# Tuning a minibinder against the molybdopterin synthase sulfur carrier subunit

The target is a bacterial molybdopterin synthase sulfur carrier subunit.

Target sequence: MSTVKFPSVLRANVGGAREVEAGGSTIGEVLDALVAAYPALRDQLFTDEGELNRFVNVYLNGQDVRYLDGPSTPVAAADEVRLLPAMAGGAGEARRTASGETRRSWGDEAWRPAAR

Starting minibinder: PSLADLEQDIETLRLTRKRIRNLRADVARAASQGDKGALKYFSEILAAFLKNEKFWQALIDRRMAQ

Folding the sequences together gives this model.
């Protein structure tokens, strides 16, 4: 089980927790477990299309997973996961999401959480 | 505020600054390559994280003043 630590602005979304232990052997599985436990996190972390919000960052032991293997990044016991949620000003309503432009995935690579 | 809460928010600020440094490099690279799409994309994210940095610094300052 890895430890997931939440910045204070997410307290309402995680029932007041400052940290939780989460199952999963990859970052994608950890995030899926978190959303299953705390459904209010879904819209904080993911777009309607199931991709990680580009204004959200996930760090594994201080390393940005976008520069590792994204959702497939391995997670071991005693690993530390931290979330940087989208802030109100960072929601990016006009994120040049109009179709027809080159869209970067996150890493910029797109990933999808497990089925909705 | 507990020391654990303060430590979590300080680490969040540190990671926010780390992202800002990477984003500045991305903006500079896009500009040097003449890639206007990437320049706009990364500049928008950079602006958001600069606002996030100010938020976290202000929150930490407020907590330390208590």

Nothing here is measured in the lab: all structures and binding effects are computational predictions.

## Polar contacts on helix 1 and an aromatic on helix 2

Round 1 makes the substitution K18R, which is predicted to be tolerated, with no clear gain. On binder helix 1, lysine and arginine both hydrogen-bond to the backbone of target G62, so one long, positive side chain appears to do the other's job. The starting design remains the template, the best design so far and the base for each new round.

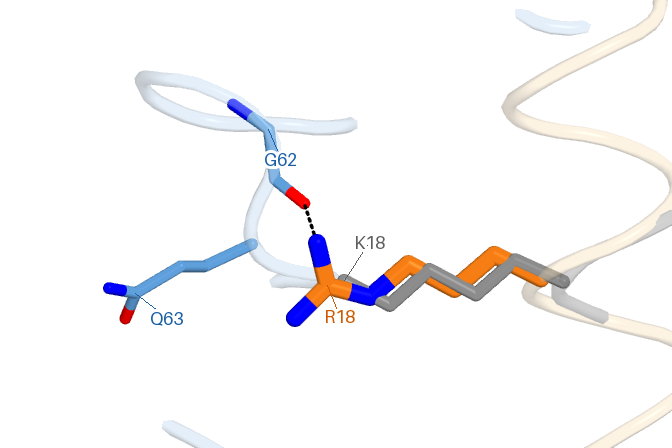
K18R beside target G62 and Q63, with the old side chain in gray, the new one in orange and target residues in blue. Throughout, dashed lines are the polar contacts of just the one model drawn; only those that persist from model to model count as bonds in the text.

In round 2, W56A is predicted to be damaging. The tryptophan on helix 2 lies against target P7 and V9, and the alanine variant cannot be placed reliably on the target. A methyl group probably cannot cover the nonpolar patch that the broad indole ring does. W56 stays.

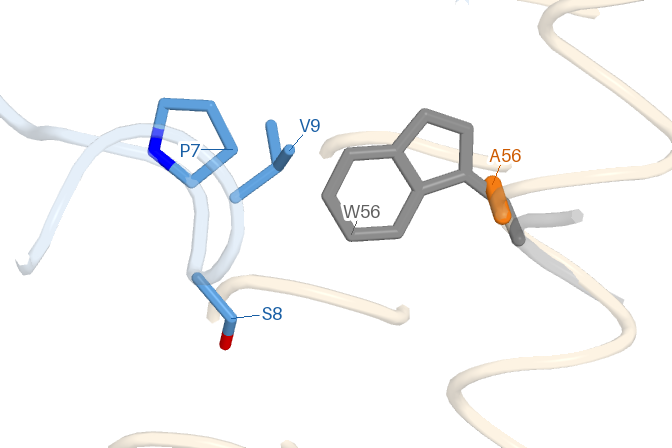
W56A with target P7, S8 and V9.

Round 3 combines P1S+D26E, and the result is expected to be a stronger binder. At the binder's N-terminus, proline has no consistent partner, whereas the serine backbone hydrogen-bonds to target R18. On helix 1, aspartate only grazes target Y67, while glutamate, one methylene longer, reaches a hydrogen bond with it. Either substitution could be responsible, and both enter the template.

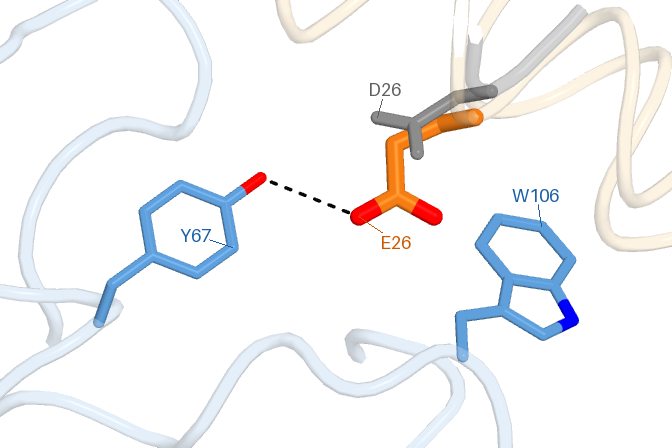
D26E with target Y67 and W106.

## The middle of the two helices

E11A+A48I, in round 4, is predicted to be severely damaging. In the template, E11 on helix 1 rests against target R82, and A48 on helix 2 against target F55. The variant has no convincing binding mode. Lost packing at 11 or crowding by a branched side chain at 48 could each explain this, and neither substitution is kept.

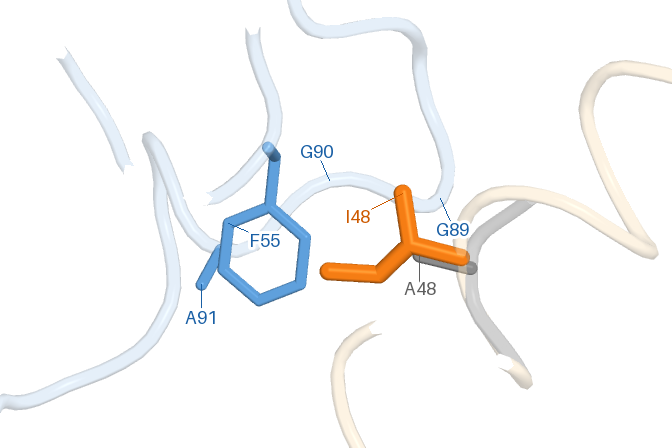
A48I near target F55, G89, G90 and A91, with the variant laid onto the template's pose.

Round 5 tries L15M and yields what is expected to be a weaker binder. Binder L15 nestles against target Y59, R82 and L84, and its backbone hydrogen-bonds to Y59. Methionine preserves most of this but trades R82 for target G62. Compact, branched leucine may fill this site better than a flexible chain, and it remains in the template.

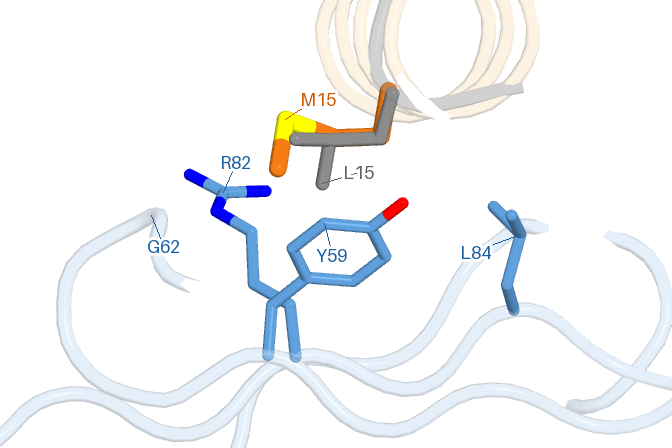
L15M among target Y59, G62, R82 and L84.

## Helix 2 along target R54 and F55

The prediction for A48Y in round 6 is damaging. Binder A48 touches only target F55. Tyrosine keeps that contact, extends to target M87 and G90, and hydrogen-bonds to the M87 backbone. These added contacts do not explain the loss, though fitting a large ring here may carry a cost. Alanine is retained.

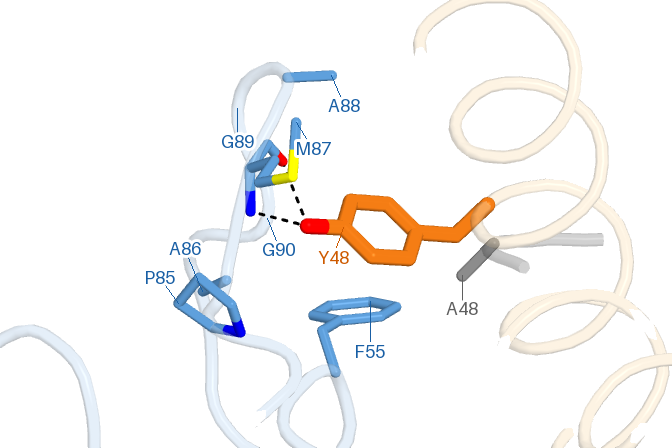
A48Y with target F55 and the stretch from P85 to G90.

Round 7 introduces I45K, which is expected to make a much weaker binder. The isoleucine sits against target R54, and with lysine the complex has no dependable arrangement. An arginine's hydrocarbon stem can support nonpolar packing, so a charged replacement probably fits poorly, especially one that R54 would repel. The template is unchanged.

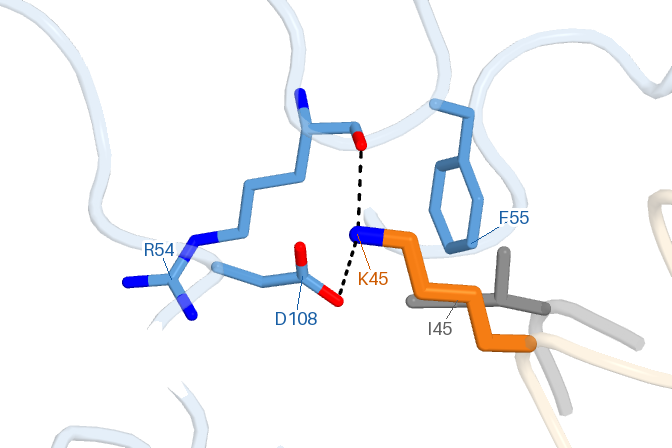
I45K with target R54, F55 and D108.

Y41E, in round 8, is predicted to be very damaging. Binder Y41 lies against target R54 and D108 and hydrogen-bonds to D108, while the glutamate variant's position on the target is uncertain. Glutamate could in principle pair with R54, but losing the ring and bringing negative charge toward D108 plausibly outweigh that. Y41 stays.

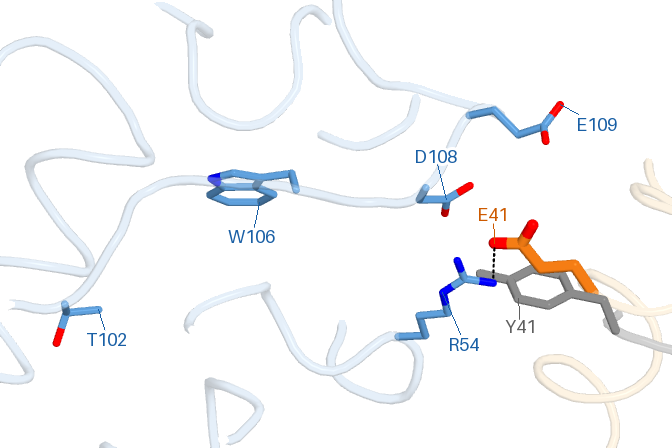
Y41E with target R54, W106, D108 and E109.

## Helix 1 against the target's strands

Round 9 tests E11Y, and a weaker binder is expected. Both the binder's glutamate and its tyrosine replacement lean on target R82, so the contacts offer little explanation. An acidic residue may simply suit the neighborhood of an arginine, even without a salt bridge. The template keeps E11.

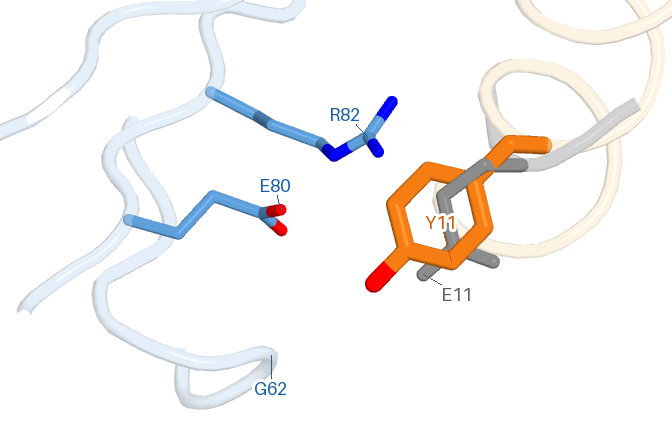
E11Y with target G62, E80 and R82.

In round 10, L15M+Y41L is predicted to be severely damaging. The template sets L15 against target Y59, R82 and L84, and Y41 against target R54 and D108, but the variant cannot be positioned with any certainty. L15M alone carries a smaller penalty, which suggests that replacing the tyrosine adds to the harm, though Y41L is not tested separately. Both are discarded.

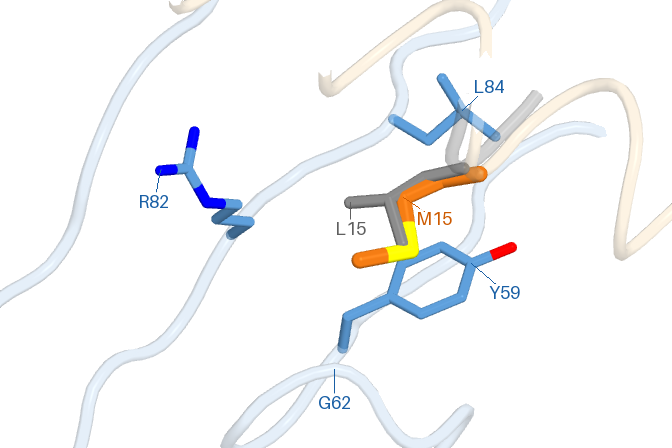
L15M, from the paired substitution, with target Y59, G62, R82 and L84.

## Side-chain size and charge across both helices

Round 11 makes A48G, predicted to be damaging. The binder's alanine methyl rests on target F55, which glycine hardly reaches, and a hydrogen bond gained between binder R19 and target Y67 does not compensate. Glycine also tends to destabilize helices. Taken with A48Y, this suggests that position 48 suits a small side chain, and alanine stays.

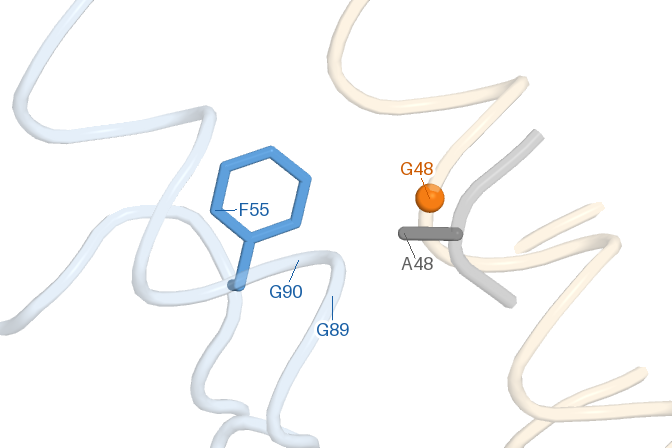
A48G with target F55, G89 and G90.

With R19E, round 12 is expected to give a weaker binder. Binder R19 forms a salt bridge with target D64 but sits near the positive target R66. Glutamate reverses this, pairing with R66 and facing the negative D64, while keeping the packing and hydrogen bond with target N57.

Elsewhere, binder F49 gains contact with target L84, and binder N52 with target P85 and A86, but binder E26 loses its hydrogen bond to target Y67. The arrangement built around D64 seems the more valuable, and R19 is kept.

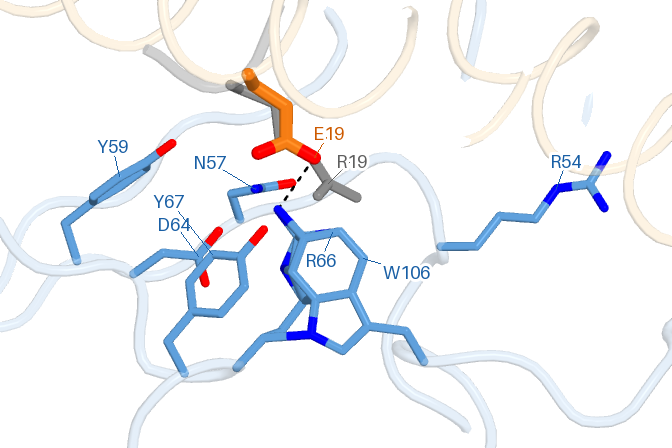
R19E with target N57, Y59, D64, R66 and Y67.

Round 13's I45E is predicted to be damaging. The binder side chain shifts its packing from target R54 to F55, and the backbone of binder Y41 gains a hydrogen bond to R54. The glutamate forms no salt bridge. Its penalty is milder than lysine's, consistent with a site that prefers a nonpolar residue and particularly dislikes positive charge. I45 remains.

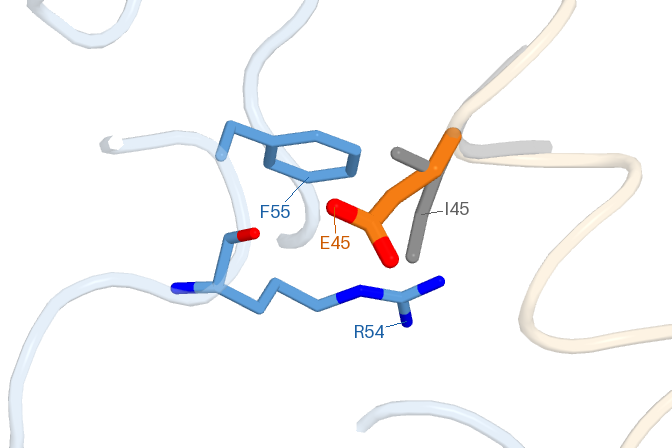
I45E with target R54 and F55.

A weaker binder is also expected from W56F in round 14. In this template the tryptophan covers target P7, V9 and M87. Phenylalanine holds V9 and M87 but exchanges P7 for target P85, while binder F49 picks up target L84. As with W56A, the likely lesson is that the larger ring's reach toward P7 matters, and W56 is retained.

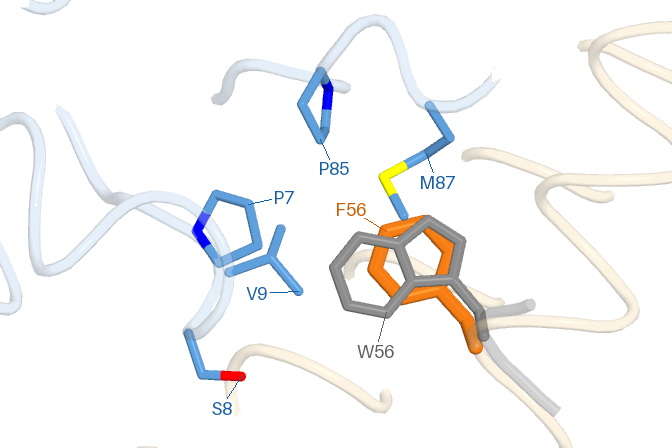
W56F with target P7, S8, V9, P85 and M87.

## Helix 1 beside target K5 and R18

Round 15 brings Q8L, which is predicted to be advantageous. Binder Q8 hydrogen-bonds to target R11 and to the backbone of target R18, and also lies against R18. Leucine gives up those bonds and packs against target K5 and R18. Nearby, binder S2 takes over from S1 in hydrogen-bonding to R18.

Exposed hydrogen bonds compete with water, so covering the hydrocarbon stems of lysine and arginine may be worth more here. Q8L joins the template.

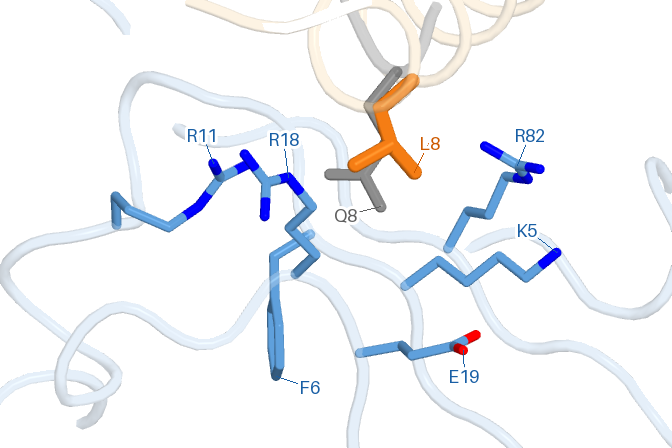
Q8L with target K5, F6, R11 and R18.

L8F follows in round 16 and is expected to be a far weaker binder. Phenylalanine keeps the contacts with target K5 and R18 and adds target F6. However, binder D9 loses its hydrogen bond to the backbone of target S8, and binder R63 loses its bond to the same serine. The rigid ring may nudge the binder away from these partners. Leucine stays.

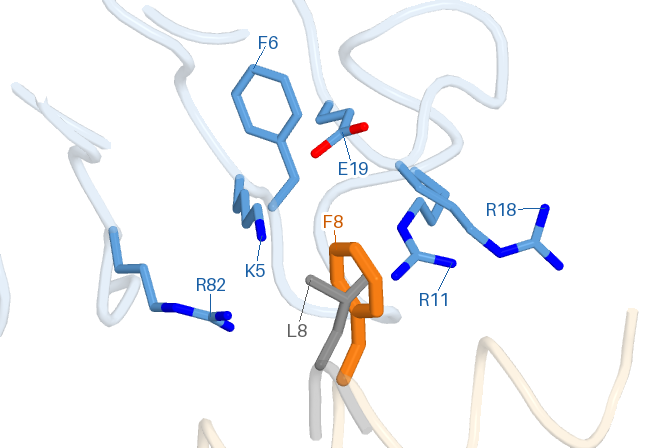
L8F with target K5, F6, R11 and R18.

## Around the rim of the interface

In round 17, N22D is predicted to be advantageous. On helix 1, both asparagine and aspartate lie against target Y67, and aspartate adds a seemingly unfavorable charge near target D64. Binder K18 gains packing with target Y59, and the hydrogen bond to target R18 passes from binder S2 back to the S1 backbone. The local contacts do not explain the gain, which might reflect a small shift of the helix. N22D is carried forward.

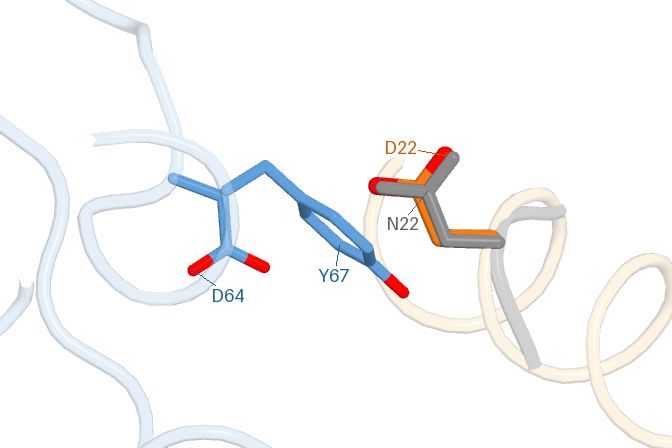
N22D with target D64 and Y67.

Round 18 tries Y41M, for which a weaker binder is expected. Methionine, like tyrosine, rests against target R54, but binder E44 loses its salt bridge to that arginine and binder K18 leaves target Y59. Binder R19 gains a hydrogen bond to target N57, and binder I45 meets target F55, without making up the difference. The tyrosine ring may help hold R54 in place, and the template keeps it.

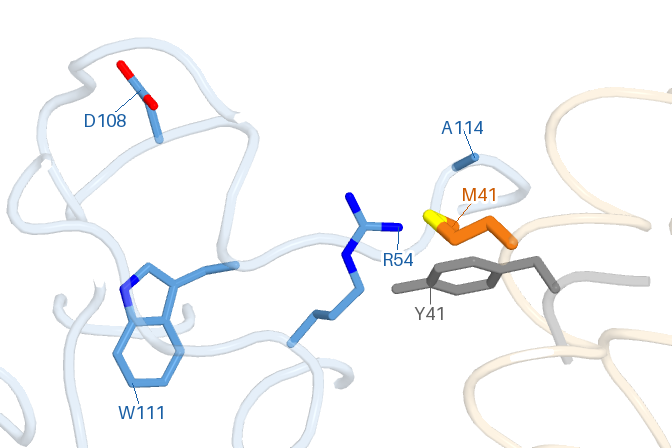
Y41M with target R54, D108, W111 and A114.

A4E, in round 19, is predicted to be tolerated, leaving the design about level with the template. Alanine, near the start of helix 1, touches target R18, and glutamate keeps that contact while adding a salt bridge. Binder D5 already pairs with R18, so another acidic partner may add little. The substitution is not adopted.

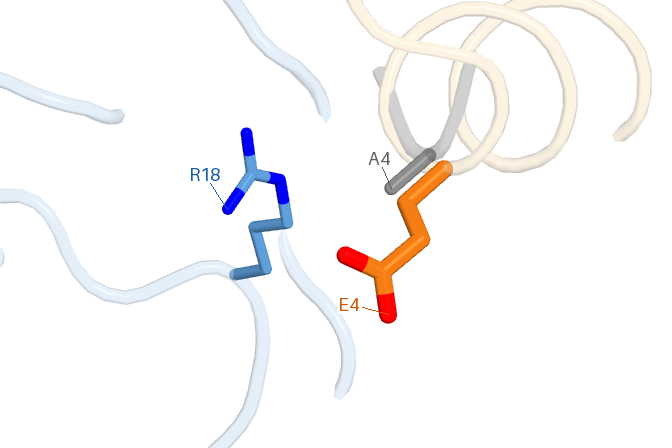
A4E with target R18.

## The assembled interface

The best design carries P1S+Q8L+N22D+D26E. It is expected to be a much stronger binder than the starting design, and its interface is modelled with confidence.

Final minibinder: SSLADLELDIETLRLTRKRIRDLRAEVARAASQGDKGALKYFSEILAAFLKNEKFWQALIDRRMAQ

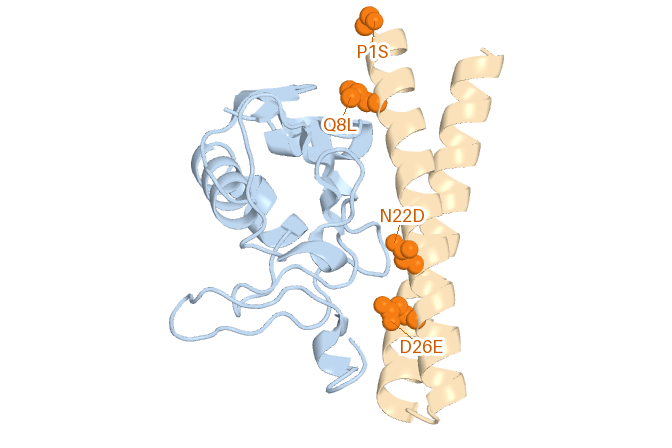
The final complex, with the target in pale blue, the binder in pale orange and the side chains that differ from the start as orange spheres.

## What this target wants from a binder

On binder helix 1, the predictions favor leucine at position 8, against target K5 and R18, and at 15, against target Y59, R82 and L84. Around these they favor E11 beside target R82, R19 paired with target D64, and D22 against target Y67. Binder E26 and S1 are supported only as a pair. Binder D5 and D9 make polar contacts with target R11, R18 and S8, but are never varied.

On helix 2, the predictions favor tyrosine at 41 and nonpolar isoleucine at 45 against target R54, a small alanine at 48 against target F55, and tryptophan at 56 over target P7 and V9.

In the binder, they argue against aromatic rings at 8, 11 and 48, methionine at 15, charge reversal at 19, either charge at 45, glycine at 48, and smaller replacements for Y41 or W56. Extra contacts alone are a poor guide: the predictions favor side chains that fit their own site while preserving the useful interactions around them.